# Substitutions in a minibinder against a bacterial nucleoside 2-deoxyribosyltransferase

The target is a bacterial nucleoside 2-deoxyribosyltransferase.

Target sequence: MDATPRIYMAGPLGFSEAGRHFYHAVLVPFVTSLGYEVLDPWALTDSRKIETVQRLPYGPEKREAWRKLNREMGATNRAAIDRAHGVVAILDGTDVDSGTAAEIGYAFARGKLIVGYRGDVRLSADNEGSTVNLQVEFFIRESGGTIVSRYEDLGPSLRHLRATAP

Starting binder sequence: SGDEEEAMRAEAIYFAWVLARQLIKYFDGYSSLQVKKFFFFLTLKAKIIKEPEVDALLNEAIEAFKRGDKEGALRALRRLKKRLLELM

Here is the predicted structure of the unmutated complex.
């Protein structure tokens, strides 16, 4: 069983602490409970590295340390998407988070199944023809995925991964 | 039917193993709320598995966690993961 299907969790860093805690404390254990290994970007980055940079005094050294750490985090996240069989993308907010949208586009180009979760009732769509930004929705649906409004509904959309895992 | 129940039990064993592996791997990085949610889902799977040793190891991990004994919780979780693998 070392071939457990892997799910990358794409979600915004810009959520409030309560929002981040909810998505990671609820969504990660829930998706894991369905038999998937979760590749969570928040858990992939060593928080001690972030704290080390945060403690640096303001100035060019701190800016360079952030630039270097940001490159490392970007590379780590890309590698995680490459190894994932599918992506669960958190689409809450008045707009889809730019980092999440970038990860959706990359995952689509890599042939990954993408399933969206949007519990937010506020309007986000470009027009009446979509739930969120039209390009984001196109990539999700063309990957074979859907957008669900309740996290409990993620299971049916992800079930295909267990049938097709290499 | 009996075949359906056996399939559900086998699935629950596997899902519990995945849950335990994930929790062990990320234990130090998870908040108390996250760890409690993993224990919640493990408890649901344990009810389907119906193995006294699984129940005992899971309860041992939960009680160690409640008293702040992180090493004890991880030891129990590693034993739980091993027992679950043996049941597959």
């Amino acid at each position: 069983m070392d071939a457990t299907p892997r799910i990358y969790m794409a979600g915004p860093l810009g959520f409030s602490e309560a929002g981040r805690h909810f998505y990671h404390a609820v969504l990660v254990p829930f998706v894991t409970s369905l038999g998937y290994e979760v590749l969570d970007p928040w858990a992939l980055t060593d928080s001690r590295k972030i704290e080390t940079v945060q403690r640096l005094p303001y100035g060019p050294e701190k800016r360079e340390a952030w630039r270097k750490l940001n490159r490392e985090m970007g590379a780590t996240n890309r590698a995680a998407i490459d190894r994932a069989h599918g992506v669960v993308a958190i689409l809450d907010g008045t707009d889809v988070d730019s980092g999440t949208a970038a990860e959706i586009g990359y995952a689509f180009a890599r042939g990954k199944l993408i399933v969206g979760y949007r519990g937010d009732v506020r309007l986000s769509a470009d027009n009446e023809g979509s739930t969120v930004n039209l390009q984001v929705e196109f990539f999700i649906r063309e990957s074979g995925g859907t957008i669900v409004s309740r996290y409990e509904d993620l299971g049916p959309s992800l079930r295909h991964l267990r049938a097709t895992a290499p | 039917s009996g075949d359906e129940e056996e399939a559900m039990r086998a699935e629950a064993i596997y899902f519990a193993w995945v849950l335990a592996r994930q929790l062990i791997k990320y234990f130090d990085g998870y908040s108390s709320l996250q760890v409690k949610k993993f224990f919640f889902f493990l408890t649901l799977k344990a009810k389907i598995i119906k193995e006294p040793e699984v129940d005992a190891l899971l309860n041992e991990a939960i009680e160690a966690f409640k008293r702040g004994d992180k090493e004890g919780a991880l030891r129990a979780l590693r034993r739980l993961k091993k027992r679950l693998l043996e049941l597959m």

All structures and effects on binding described here are computed predictions, not laboratory measurements.

## The binder's second helix and the loop before it

The first variant, K37N, is predicted to improve binding greatly. In the binder's second helix, both Lys37 and Asn37 rest against target Pro29. With asparagine, binder Tyr30 and Phe38 also reach target Val28, although binder Glu11 loses its salt bridge to target Arg162 and binder Leu33 leaves target His21. A long, positively charged side chain may keep this region from settling against the target helix. K37N becomes the running best.

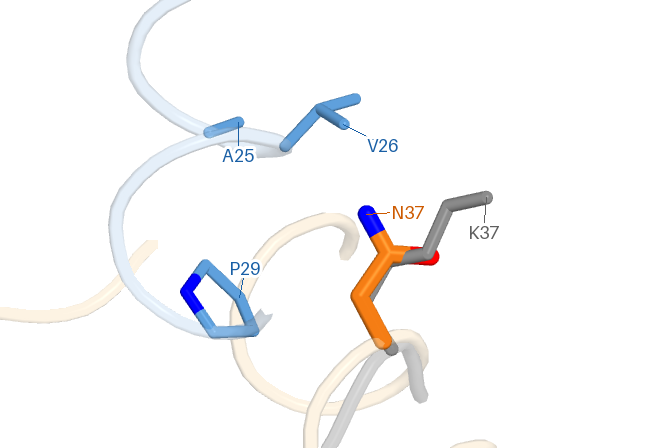
K37N beside target Ala25, Val26 and Pro29, with the old side chain in gray, the new one in orange and target residues in blue. In every panel, a dashed line is a polar contact in that particular model; the text goes by what most predictions agree on, which may be fewer bonds.

With S31V, in the binder's connecting loop, computed binding goes down sharply. Ser31 only grazes target Ala25, and Val31 only grazes target His21, but the contact between binder Tyr30 and target Val28 disappears. A branched valine may distort the loop that positions the tyrosine. Serine stays.

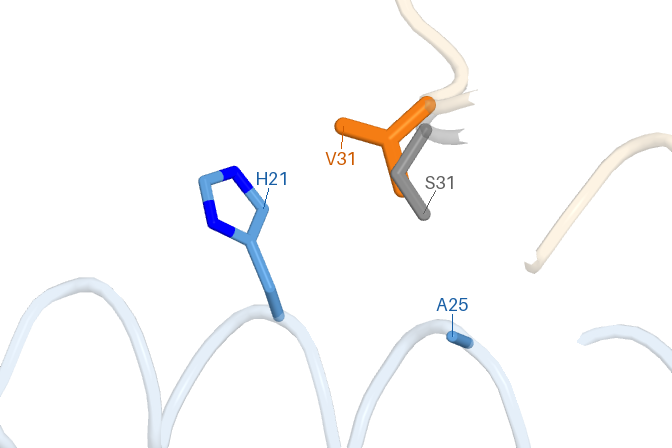
S31V with target His21 and Ala25.

K45A, further along the second helix, is computed to be strongly unfavorable. Binder Lys45 has only a marginal contact with target Ser33, yet the alanine variant cannot be placed reliably on the target. That small contact does not explain so large a drop, and the lysine is retained.

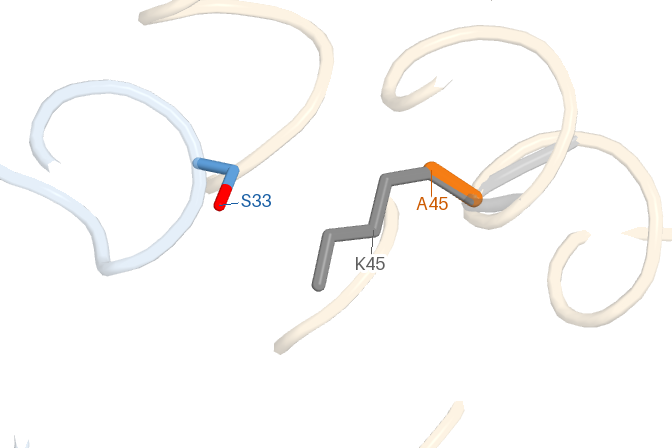
K45A overlaid on the earlier design's pose, near target Ser33.

## The first helix against the target's loops

V18F is predicted to impair binding severely. Binder Val18 fits against target Thr4 and Gly35, both in loops, whereas the phenylalanine variant has no dependable bound arrangement. Glycine lets a partner come very close to its backbone, so there is probably little room for a ring. The substitution is dropped.

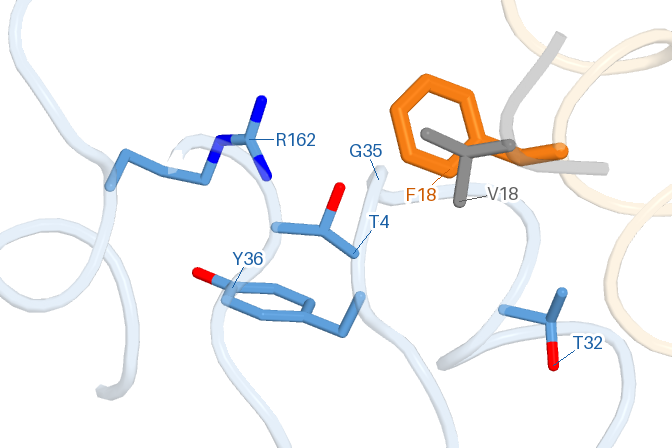
V18F among target Thr4, Thr32, Gly35, Tyr36 and Arg162.

For V18Y, predicted binding is also greatly reduced, and no convincing complex emerges. Tyrosine's hydroxyl could in principle hydrogen-bond to target Thr4, but it comes on an equally bulky ring. The running best keeps Val18.

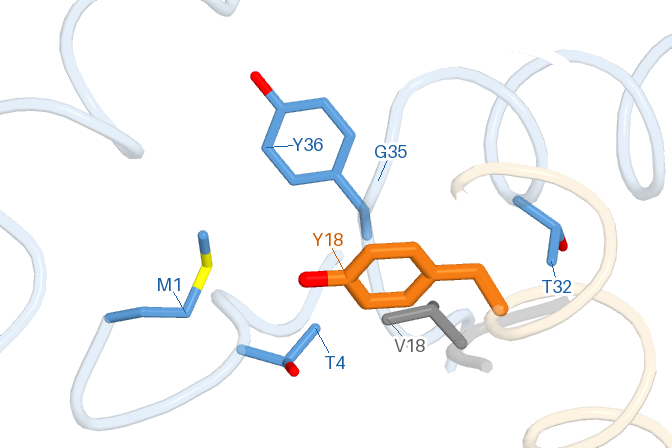
V18Y with target Met1, Thr4, Thr32, Gly35 and Tyr36.

Y26V sends computed binding far down. Binder Tyr26, late in the first helix, lies against target Ala43 and Leu44, and with valine the binder's placement becomes uncertain. Valine is hydrophobic but probably too short to cover this patch, so tyrosine remains.

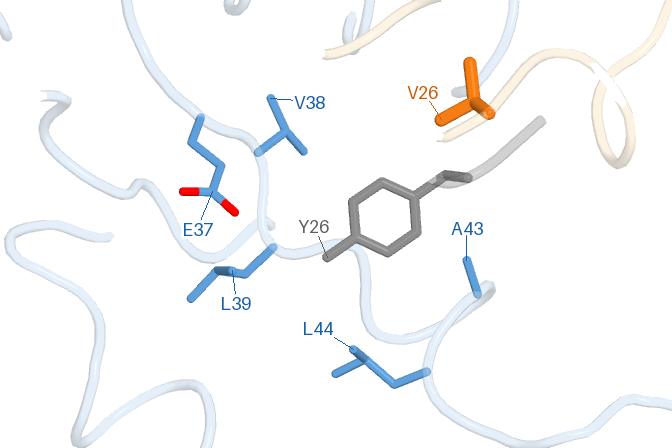
Y26V near target Glu37, Val38, Leu39, Ala43 and Leu44.

## Around target Pro29 and Thr45

N37T is computed to be unfavorable. Threonine touches target Pro29 just as asparagine does, but binder Tyr30 loses target Val28. Threonine branches next to the backbone, which may sit awkwardly in this helix and shift the nearby loop. Asn37 stays in the binder.

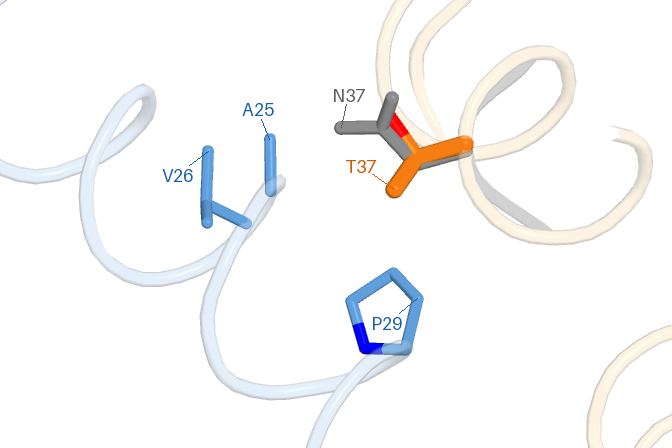
N37T beside target Ala25, Val26 and Pro29.

Predicted binding is improved by G29K, at the end of the first helix. Binder Gly29 has no consistent partner, while lysine brushes target Ala43, Thr45 and Asp46, and the salt bridge from binder Glu11 to target Arg162 returns. Attraction to the aspartate may help, as may replacing a flexible glycine with a better helix former. The running best now carries K37N and G29K.

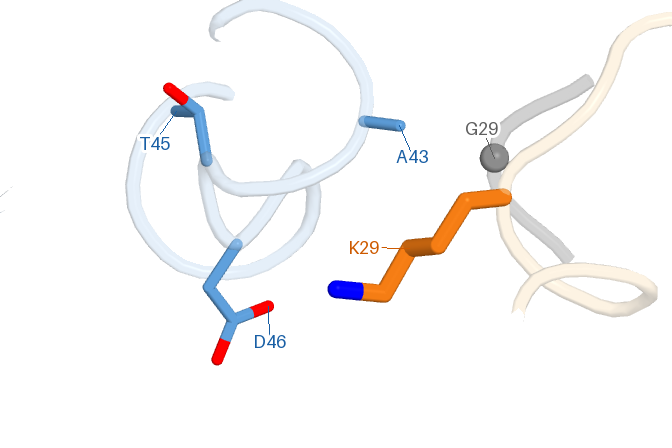
G29K with target Ala43, Thr45 and Asp46.

## The first helix along target Thr32 to Val38

Q22R is predicted to impair binding heavily. Like glutamine, arginine contacts target Thr32 and Val38 and hydrogen-bonds to the Val38 backbone, so the differences lie elsewhere. Binder Leu33 and Lys45 gain contacts with target His21 and Ser33, respectively. Meanwhile binder Arg21 loses a salt bridge to target Asp2, and binder Asn37 and Phe38 come away from target Pro29 and Val28. Fitting in the longer side chain seems to displace the binder, and Gln22 is kept.

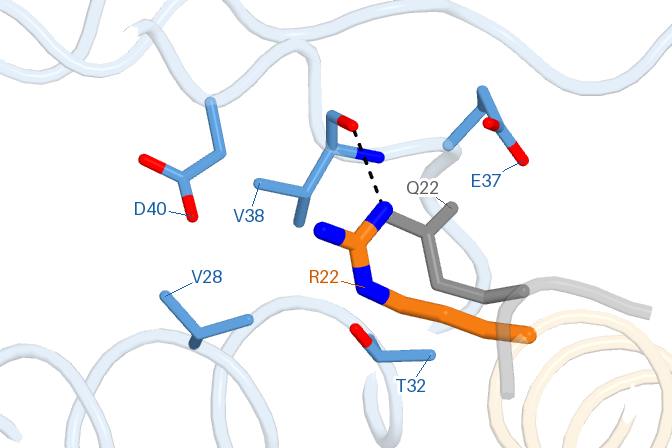
Q22R among target Val28, Thr32, Glu37, Val38 and Asp40.

Computed binding goes up with F15Q. Binder Phe15 covers target Leu34, Gly35 and Arg162, whereas glutamine lies against target Ser33 and Leu34. The neighboring binder Tyr14 takes over the contacts with Gly35 and Arg162 and adds a hydrogen bond to the Gly35 backbone. Removing one ring apparently lets another make better use of the surface. F15Q joins the running best.

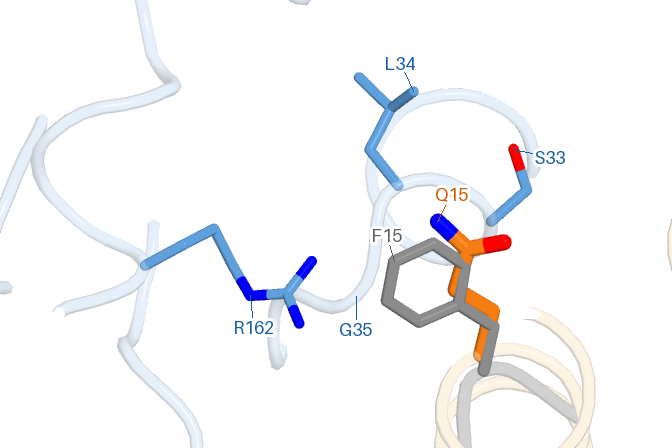
F15Q with target Ser33, Leu34, Gly35 and Arg162.

With L19Q, one helical turn along, predicted binding is reduced. Glutamine preserves leucine's contacts with target Thr32 and Ser33, and even adds hydrogen bonds to Thr32 and the backbone of target Pro29. These may not repay the cost of stripping water from an amide at a site that leucine already fills. The binder keeps Leu19.

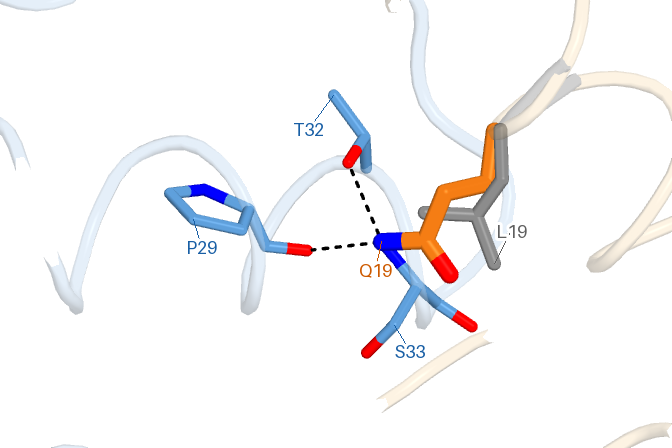
L19Q beside target Pro29, Thr32 and Ser33.

## The patch around target Ala25

N37L leaves predicted binding essentially unchanged. In the running best, Asn37 touches target Pro29 and now also hydrogen-bonds to the backbone of target Ala25. Leucine exchanges that bond for nonpolar contact across target Ala25, Val26 and Pro29, apparently an even trade. Asparagine is carried forward.

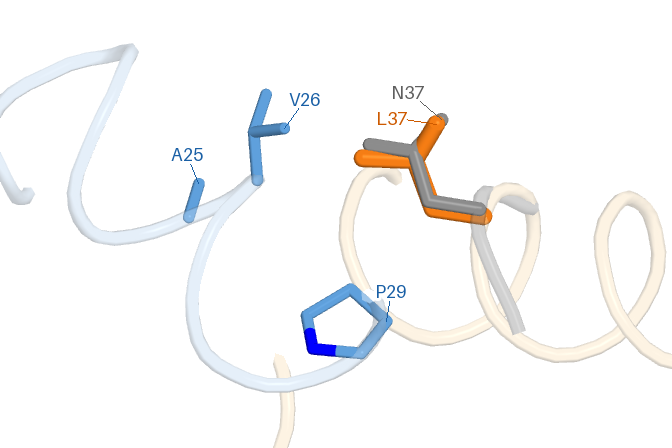
N37L with target Ala25, Val26 and Pro29.

L33Y is computed to be roughly neutral. Either side chain, early in the binder's second helix, leans on target Ala25, and the larger ring finds no additional partner. Leucine stays.

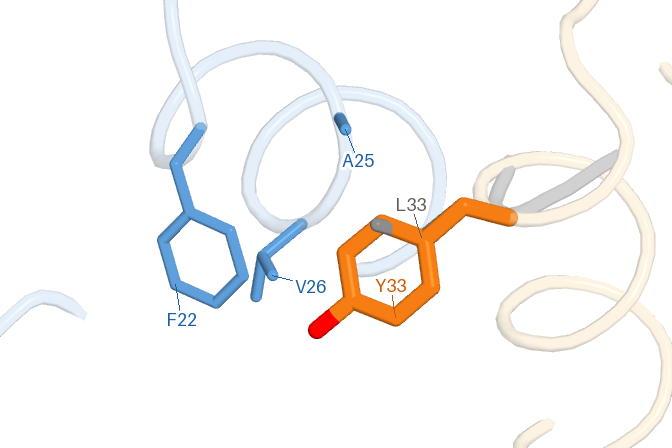
L33Y near target Phe22, Ala25 and Val26.

## Beside target Tyr36 and Glu37

V18Y, this time in a binder that includes G29K and F15Q, is again computed to be highly unfavorable. Binder Val18 now nestles against target Tyr36 as well as Thr4 and Gly35, and tyrosine once more yields no trustworthy placement. The intervening substitutions do not seem to have made room for a ring, so valine remains.

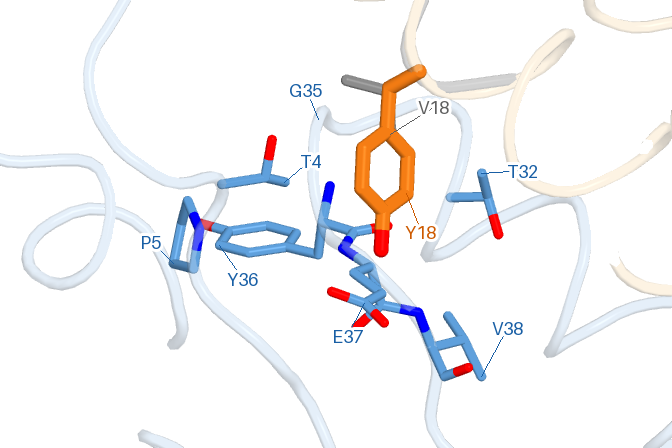
V18Y overlaid on the earlier design's pose, with target residues including Thr4, Gly35 and Tyr36.

K25I is predicted to impair binding. Binder Lys25 forms a salt bridge with Glu37 on a target strand, while isoleucine makes no lasting contact. Binder Arg21 picks up Glu37 but gives up its hydrogen bond to target Thr4, and binder Tyr26 and Tyr30 lose target Leu44 and Val28, respectively. The replacement salt bridge apparently cannot cover these losses, and the lysine is kept.

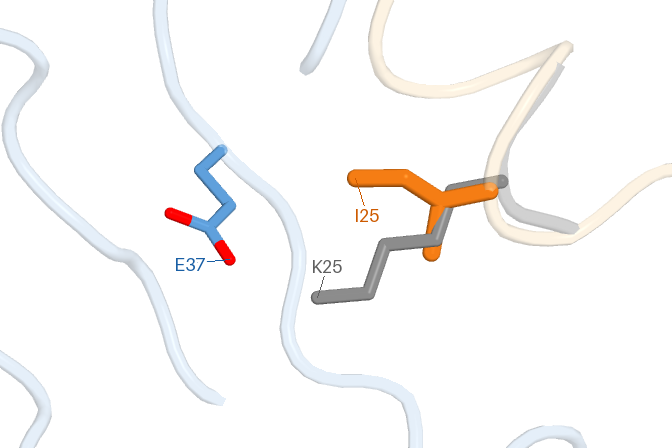
K25I with target Glu37.

## The second helix over target Val28

Predicted binding is about the same with Q34M. Binder Gln34 touches only target Ala25, whereas methionine spreads over target His24, Ala25 and Val28. Binder Tyr30 loses Val28 at the same time, so one contact may simply replace another. The running best retains glutamine.

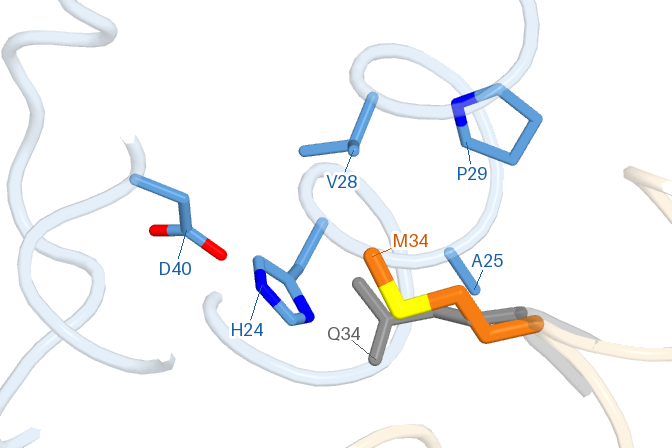
Q34M among target His24, Ala25, Val28, Pro29 and Asp40.

With F38I, computed binding goes down steeply. The ring of binder Phe38 spans target Val28, Pro29 and Thr32, but isoleucine reaches only Pro29. Binder Tyr26, Tyr30 and Gln34 also lose their respective contacts with target Leu44, Val28 and Ala25. The broad ring probably helps seat this whole end of the binder, and it stays.

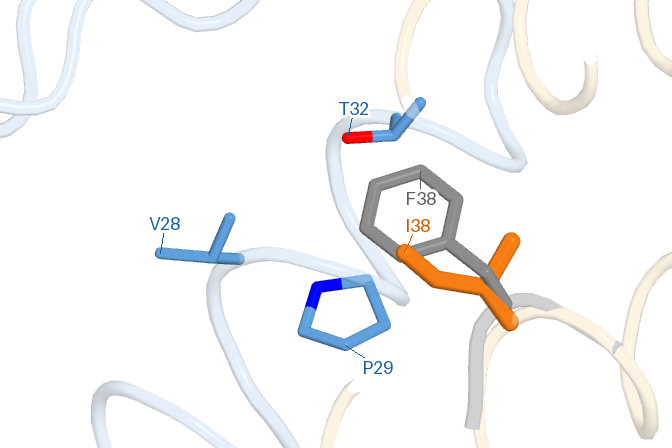
F38I beside target Val28, Pro29 and Thr32.

## The interface as a whole

The best design overall combines K37N, G29K and F15Q, and its predicted binding is greatly improved over the start, with a confidently modelled interface.

Final binder sequence: SGDEEEAMRAEAIYQAWVLARQLIKYFDKYSSLQVKNFFFFLTLKAKIIKEPEVDALLNEAIEAFKRGDKEGALRALRRLKKRLLELM

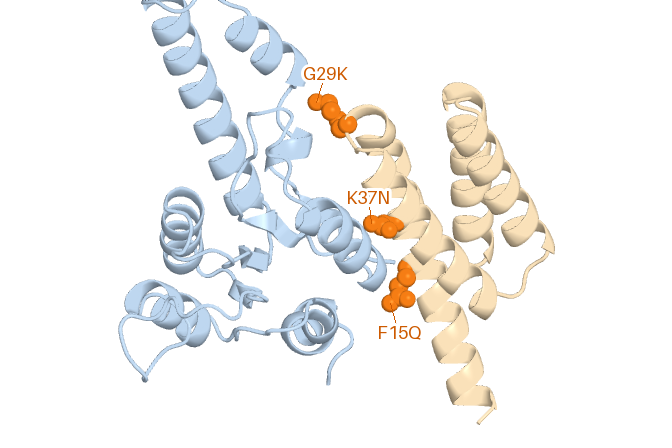
The final complex, with the target in pale blue, the binder in pale orange and side chains that differ from the start as orange spheres.

The predictions favor a binder whose two helices cover the target from Ala25 to Val38 with closely fitted side chains. On the first helix, that means a compact Val18 against target Thr4, Gly35 and Tyr36, a nonpolar Leu19 on target Thr32 and Ser33, and Gln22 bonded to the backbone of target Val38. Aromatic rings are favored at binder position 26, over target Ala43 and Leu44, and at position 38, over target Val28, Pro29 and Thr32. Binder Tyr30 and Phe41 extend this packing, although no variant changes them.

Around that center, the predictions favor lysine at binder position 25 for target Glu37, at 29 for target Ala43 and the Thr45 backbone, and at 45 beside target Ser33. Glutamine at binder position 15 appears to leave room for its neighbor Tyr14. Binder position 37 accepts asparagine or leucine, while 33 and 34 tolerate tyrosine and methionine, respectively.

The binder changes computed to be worth avoiding are rings at 18, glutamine at 19, arginine at 22, loss of the lysine at 25 or 45, smaller branched residues at 26 or 38, valine at 31, and lysine or threonine at 37.